User: The target is 8-oxo-dGTP diphosphatase from Pseudomonadota, and the binder is a nanobody.

Target sequence: MTSPLPAPVPCVGVVCLRGDDVLLIRRGRAPMAGAWSLPGGRMEPGERATEAALRELREETGVEAEITGLIDVVDGIFPEAGRHYVLVDYAARWLSGEPTAGDDALEARFVPLDQVETLVDWDETRRVIRLAVATREG

Starting nanobody: QVQLVESGGGLVQPGGSLRLSCAASGFTFSKYIMIWVRQAPGKGPEWIAYIGQRRSYFRDDSTKGRFTISRDNAKNTLYLQMTSLKPEDTALYYCARAAEPIGEIIYRGPGTQVTVSS

Predicted starting complex, target first:
Amino acid sequence: MTSPLPAPVPCVGVVCLRGDDVLLIRRGRAPMAGAWSLPGGRMEPGERATEAALRELREETGVEAEITGLIDVVDGIFPEAGRHYVLVDYAARWLSGEPTAGDDALEARFVPLDQVETLVDWDETRRVIRLAVATREG
Amino acid sequence: QVQLVESGGGLVQPGGSLRLSCAASGFTFSKYIMIWVRQAPGKGPEWIAYIGQRRSYFRDDSTKGRFTISRDNAKNTLYLQMTSLKPEDTALYYCARAAEPIGEIIYRGPGTQVTVSS
């Protein structure tokens, strides 16, 4: 017997690369305040997923970038909690702007890729960053 | 099936110590961020600390110097060591697993009661 699930909530995440650095934010909101993660969030009505990705990037960090590809689509299906998410992760190339933390972030900065394994605690976040790096030029 | 079962609560006098345990099953424990949360009667839930694969984080308040979070991945167990307990620490304490990358609490245990009273 399975409980009904709500409609999926579409979300986006962005691996924005500048040379050998990746753009991360440090979360300001509980329950995971202080953790480093990718910029991202929920899609708004009427947005293409790539539009949502770039909007979230600008809102959270002030950075302009161009989408370079799709990394992965991740399902979050949690029947016991009544939650269902679809997360679309994009790779992006930095175009301009120095990171400045937005409303809900404590920090935003480009972090050297060789520090990701020690700085980023989330296994999924580390995985998608590695995928983005592995599939780019150089 | 994800299960989280807390233990180690009880009645303790002010100034005392307790160690809470949370036994986890039904998932790869070492892979996930684990959280201790408490809820006093008539109040909303209050996160205390969480621990990831590499780091621990505390809410910046009076519990930070008195409480320690740790995990034993070989035993699939999360711990909360509490010292210098005060009456205001009286609450139901439960462990939780967050859902990455969303950062929401998705699974939680039933909790263990801690009562600090003289």

What is the site like?

Reply: It includes a target loop around Pro31 and Met32, strands carrying Phe78, Tyr85 and Leu87, and a loop bearing Asp121 and Trp122. Numbering is sequential along each chain, without an antibody scheme. Every structure and binding change here is computed rather than measured. Each step mutates the reference, meaning the best design so far.

User: The binder's CDR2 Tyr57 rests against target Gly34 and Ala35. Does Tyr57Phe weaken or strengthen binding?

Reply: It weakens predicted binding, so Tyr57 stays. The mutant cannot be placed reliably on the target. The missing hydroxyl presumably matters, although the starting contacts don't show why.

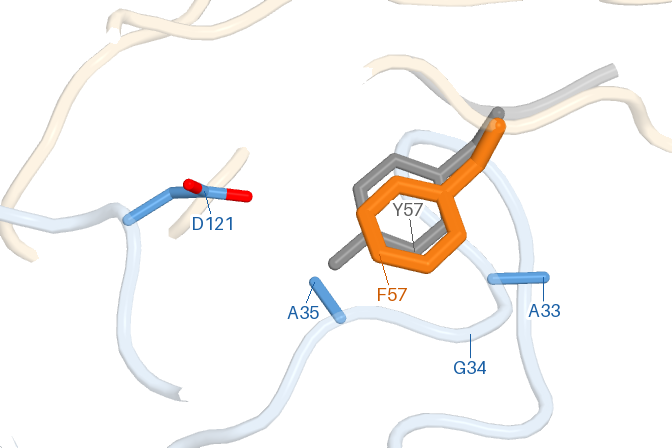
Tyr57Phe near target Gly34, Ala35 and Asp121, with the old side chain gray, the new one orange and target residues blue. The close-ups each come from a single predicted structure, whose polar contacts are dashed; the description keeps to bonds found in a majority of the models.

User: Tyr50 in CDR2 lies against target Pro31, Met32, Ala33 and Ala35, hydrogen-bonding to the backbone of the last three. True or false: Tyr50Val makes a weaker binder.

Reply: True, it is predicted to be weaker, and the reference stands. No dependable complex emerges, but short, branched valine probably cannot cover this loop as an aromatic ring does.

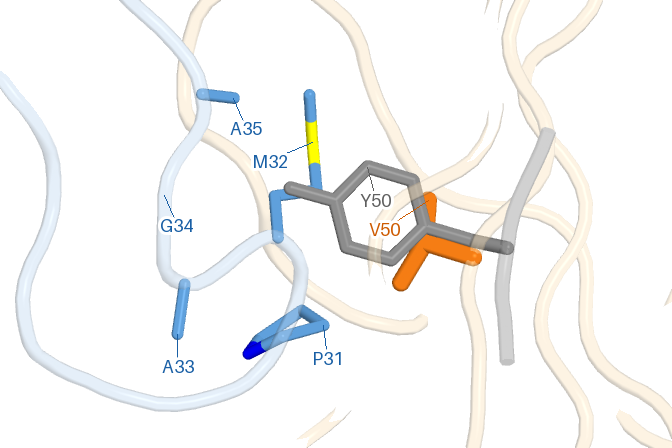
Tyr50Val beside the target stretch from Pro31 to Ala35.

User: Pro101 in CDR3 touches target Leu87. Does Pro101Arg push affinity up or down?

Reply: Up, by a large predicted margin, making this the reference. Arginine keeps the Leu87 contact and adds a salt bridge to target Asp89, while binder Tyr57 loses touch with target Ala35. The likely benefit is a long side chain that fills space and reaches a polar partner beyond proline's range.

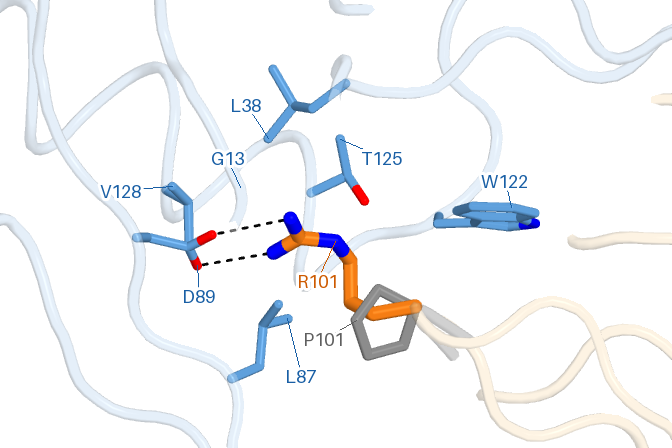
Pro101Arg among target Leu87, Asp89 and Trp122.

User: Gly103 in CDR3 only grazes target Arg27, Ala30, Pro31 and Met32. What's the effect of Gly103His on binding?

Reply: Neutral, in the prediction, so it is not kept. Histidine hydrogen-bonds to Arg27 and sits against it and Met32. Binder Ile35 loses target Pro31, and binder Tyr107 trades target Glu80 for Ala81, so gains and losses may cancel.

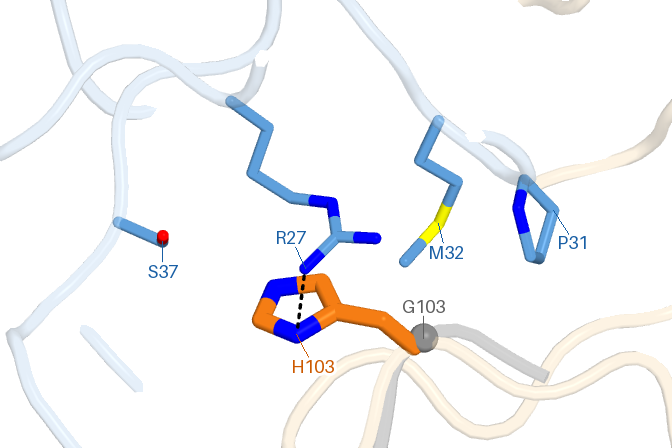
Gly103His with target Arg27, Pro31 and Met32.

User: In the reference, CDR2 Gln53 touches and hydrogen-bonds to target Asp123, and its backbone bonds to target Asp121. How does Gln53Lys alter recognition?

Reply: Predicted recognition worsens, and Gln53 stays. Those contacts disappear, and lysine's positive charge lands near target Arg126. Binder Arg54 also loses its salt bridge to target Glu117 and its backbone bond to Asp121. Repulsion plausibly unsettles this polar network.

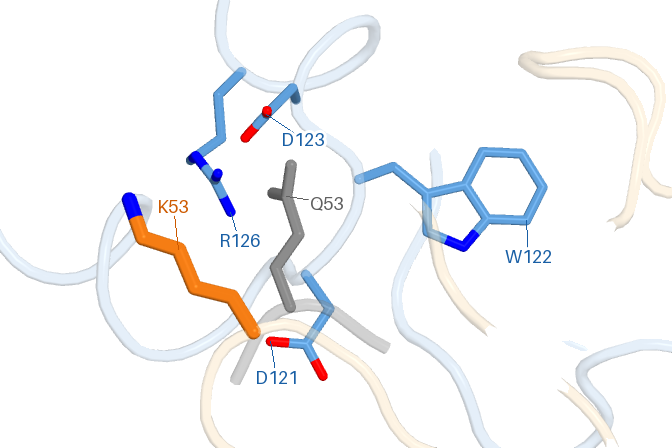
Gln53Lys near target Asp121, Asp123 and Arg126.

User: Arg55 in CDR2 hydrogen-bonds to the backbone of target Thr118. Does Arg55Gln weaken or strengthen binding?

Reply: Neither; modelled binding is steady, and Arg55 remains. Glutamine keeps that bond and adds one from its backbone to target Asp121, while binder Tyr107 loses target Glu80. A positive charge seems unnecessary here.

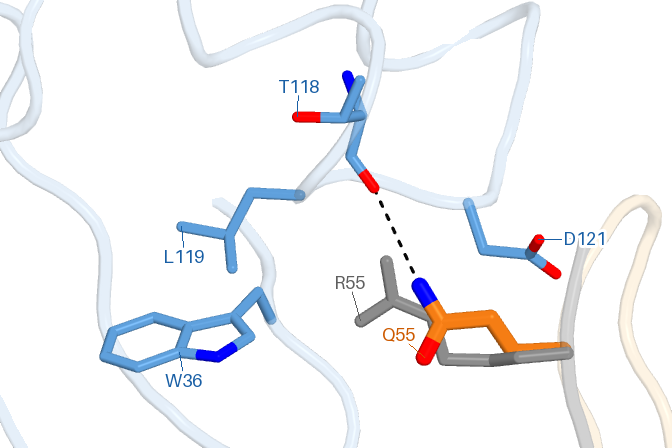
Arg55Gln alongside target Thr118, Leu119 and Asp121.

User: Ile33 in CDR1 contacts target Met32 and Trp122. True or false: Ile33Phe makes a weaker binder.

Reply: False, it is predicted to bind more strongly, and Phe33 joins Arg101 in the reference. The ring keeps both contacts and reaches target Asp121. Binder Tyr57 now hydrogen-bonds to Asp121 and regains target Ala35, while binder Arg101 meets Trp122. The larger hydrophobic side chain probably seats the surrounding loops more snugly.

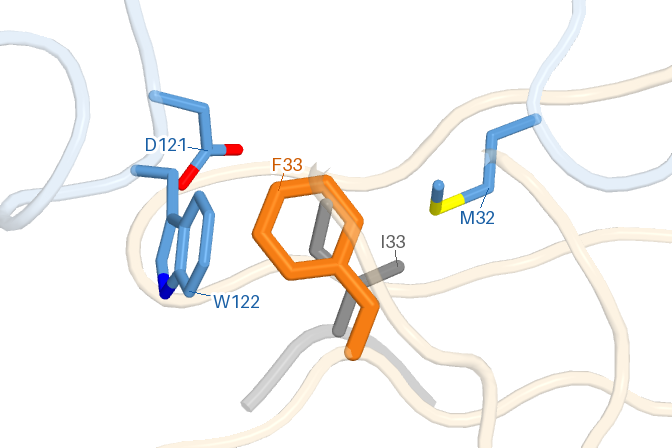
Ile33Phe with target Met32, Asp121 and Trp122.

User: Binder Arg101 now touches target Leu87 and Trp122 and pairs with Asp89. Does Arg101Lys move affinity up or down?

Reply: Down, according to the prediction, so arginine stays. Lysine retains all three contacts, including the salt bridge, and only binder Ile106's contact with target Arg83 is lost. That explains little, but charge alone appears insufficient; arginine's broad, flat tip may fit better.

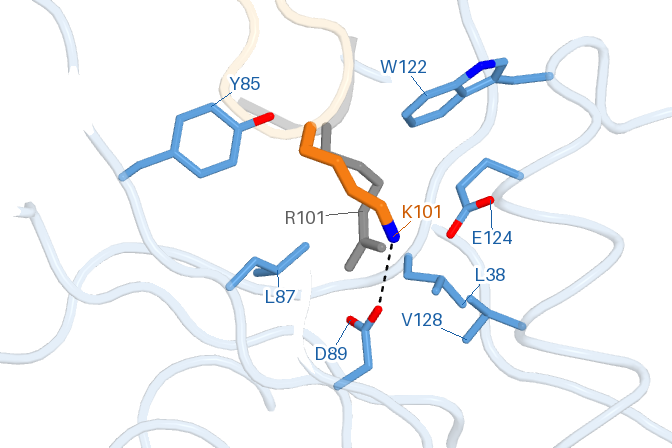
Arg101Lys among target Leu87, Asp89 and Trp122.

User: Starting from that same arginine and its three partners, what's the effect of Arg101Tyr?

Reply: Neutral for computed binding, and the reference is unchanged. Tyrosine hydrogen-bonds to target Asp89 and lies against Val74, Leu87, Trp122 and Glu124. Together, the variants suggest that this position suits a long side chain with a flat group and a hydrogen-bond donor, charged or not.

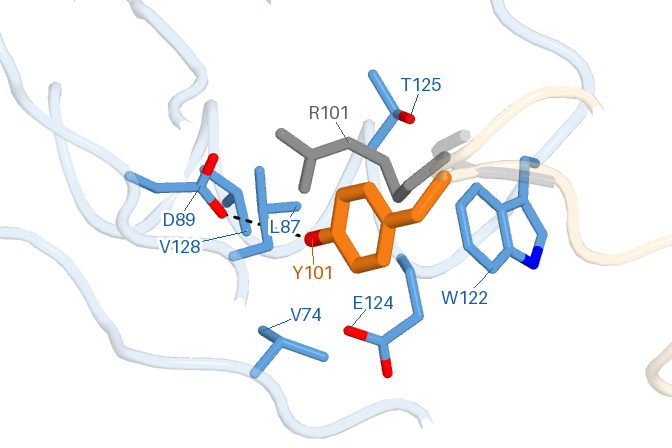
Arg101Tyr with target Val74, Leu87, Asp89, Trp122 and Glu124.

User: Ile106 in CDR3 leans on target Phe78 and Arg83. How does Ile106His alter recognition?

Reply: Recognition worsens in the model, so Ile106 stays. Histidine keeps only Phe78. Binder Tyr50, Glu100 and Tyr107 each lose a contact, although binder Lys31 gains a salt bridge to target Asp123 and binder Glu104 settles against target Tyr85. A polar ring probably suits this patch less than a hydrophobic chain.

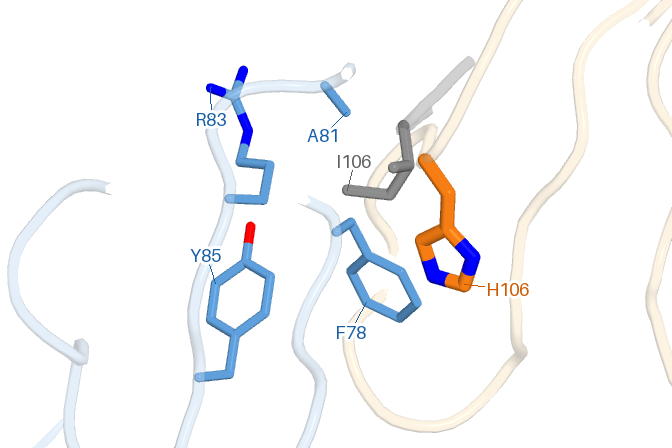
Ile106His near target Phe78, Ala81 and Arg83.

User: Binder Tyr50 still covers target Pro31, Met32, Ala33 and Ala35, with its hydrogen bonds intact. On the current reference, does Tyr50Val weaken or strengthen binding?

Reply: It again weakens predicted binding and is dropped. Valine reaches only Pro31 and makes none of those bonds. Binder Ile105 loses Pro31, while framework Trp47 picks up Ala33. Lost coverage of the target loop is the likely cost.

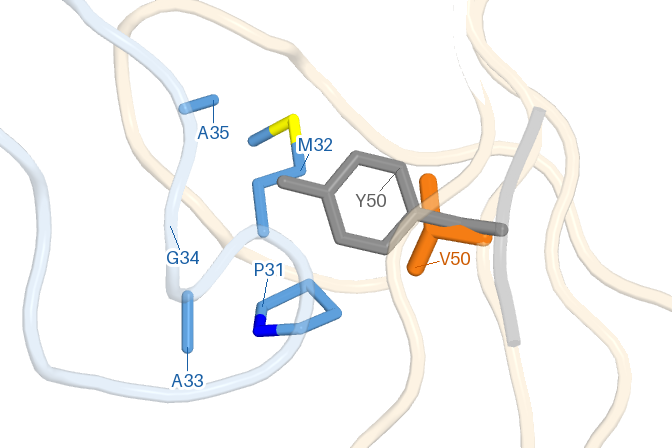
Tyr50Val with target Pro31, Met32, Ala33 and Ala35.

User: Ile102 in CDR3 touches target Tyr85. In your view, does Ile102Trp push affinity up or down?

Reply: Neither direction, the prediction suggests, so Ile102 remains. Tryptophan spreads across target Gly76, Phe78, Tyr85 and Leu87, but binder Ile106 and Tyr107 lose target Arg83 and Ala81, respectively. The added bulk may gain contact at its neighbours' expense.

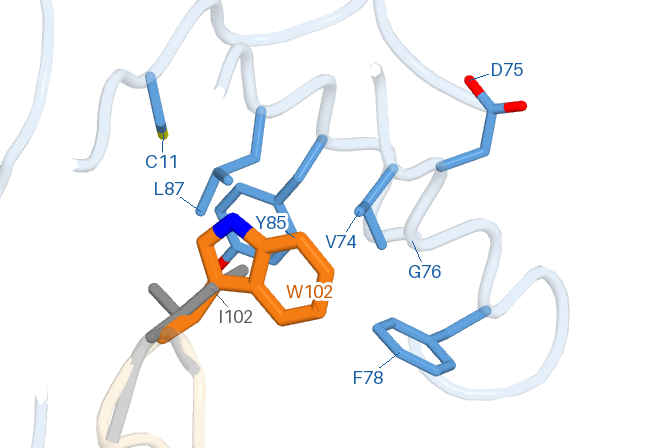
Ile102Trp beside target Gly76, Phe78, Tyr85 and Leu87.

User: Binder Gly103 still just brushes target Arg27, Ala30, Pro31 and Met32. What does Gly103Asn do to binding?

Reply: Positive is the prediction, and Asn103 enters the reference. It nestles against Arg27 and Met32 and hydrogen-bonds to the target backbone at Arg29, Ala30 and Met32. Binder Glu100 exchanges its Met32 contact for a salt bridge and backbone bond to Arg27. Binder Ile105 gains a backbone bond to target Arg83, while binder Glu104 loses its bond to target Tyr85. Since histidine brings no gain on an earlier reference, the advantage probably lies in a compact amide matching the loop's backbone.

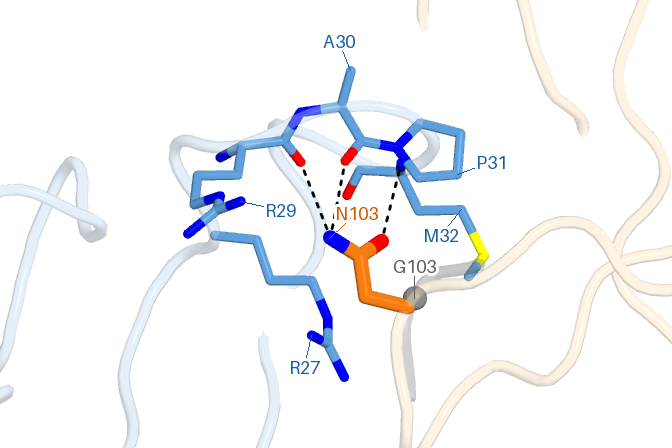
Gly103Asn with target Arg27, Arg29, Ala30 and Met32.

User: Ala98 in CDR3 contacts target Met32. How does Ala98Val alter recognition?

Reply: Predicted recognition is essentially unchanged, so alanine stays. Valine adds target Pro31, and nearby binder residues gain some packing. However, binder Glu100 loses its salt bridge to target Arg27, and binder Ile105 and Ile106 lose their links to target Arg83. This looks like an even trade.

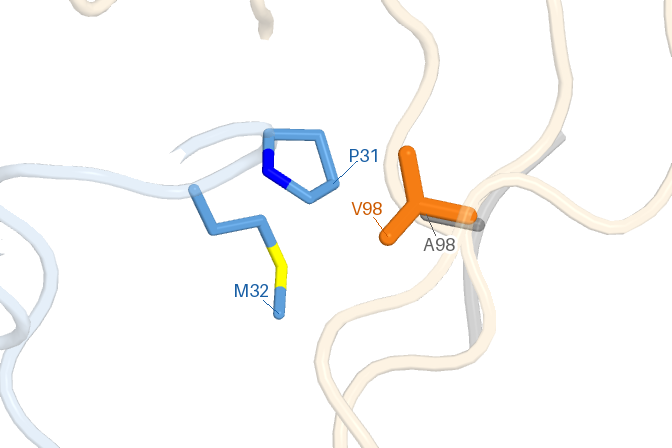
Ala98Val next to target Pro31 and Met32.

User: Binder Tyr50 retains its packing and hydrogen bonds along target Pro31 to Ala35. Does Tyr50Phe weaken or strengthen binding?

Reply: Neither; expected binding holds steady, and Tyr50 is retained. Phenylalanine keeps the packing without the hydrogen bonds, and binder Glu100 gains a bond to target Ser37. Set beside valine, this suggests that the ring matters more than the hydroxyl.

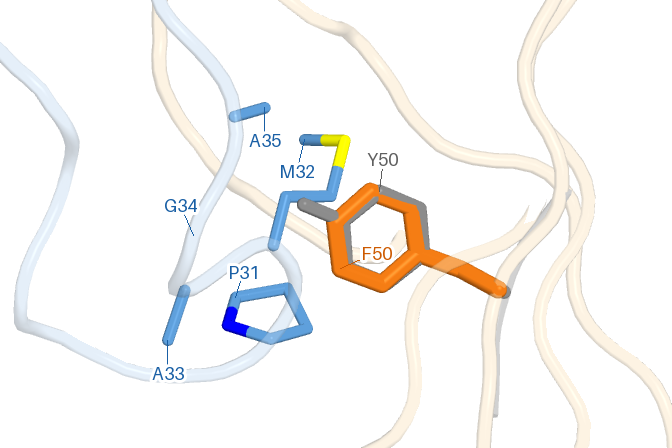
Tyr50Phe beside the target stretch from Pro31 to Ala35.

User: Which design is best overall?

Reply: The one carrying Ile33Phe + Pro101Arg + Gly103Asn, which is predicted to bind far better than the start and has a confidently modelled interface.

Final nanobody: QVQLVESGGGLVQPGGSLRLSCAASGFTFSKYFMIWVRQAPGKGPEWIAYIGQRRSYFRDDSTKGRFTISRDNAKNTLYLQMTSLKPEDTALYYCARAAERINEIIYRGPGTQVTVSS

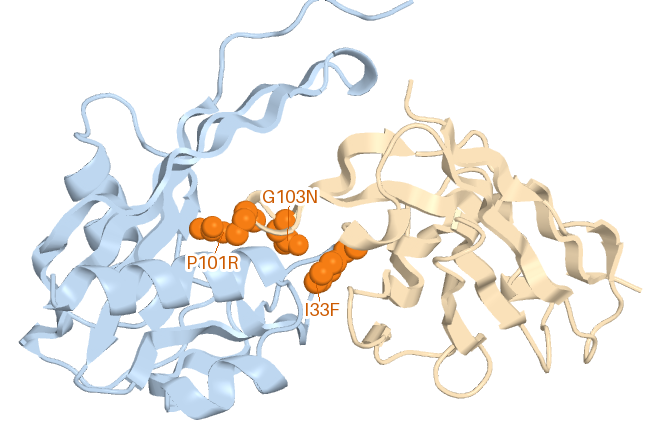
The final complex, with the target pale blue, the binder pale orange and the Ile33Phe + Pro101Arg + Gly103Asn side chains as orange spheres.

User: What does this target want from a binder?

Reply: The predictions favor a long, flat-ended hydrogen-bond donor at binder position 101, arginine or tyrosine, reaching past target Leu87 to Asp89. They favor aromatic rings at 33, against target Met32 and Trp122, and at 50, over target Pro31 to Ala35. Asparagine at 103 suits the target's loop backbone. The binder's Gln53, hydroxyl-bearing Tyr57 and hydrophobic Ile106 appear worth preserving.

They disfavor valine at binder position 50, phenylalanine at 57, histidine at 106, lysine at 101, and lysine at 53 near target Arg126. Extra bulk at 98 or 102 adds contacts without improving predicted binding, so each new contact should be weighed against what its neighbours lose.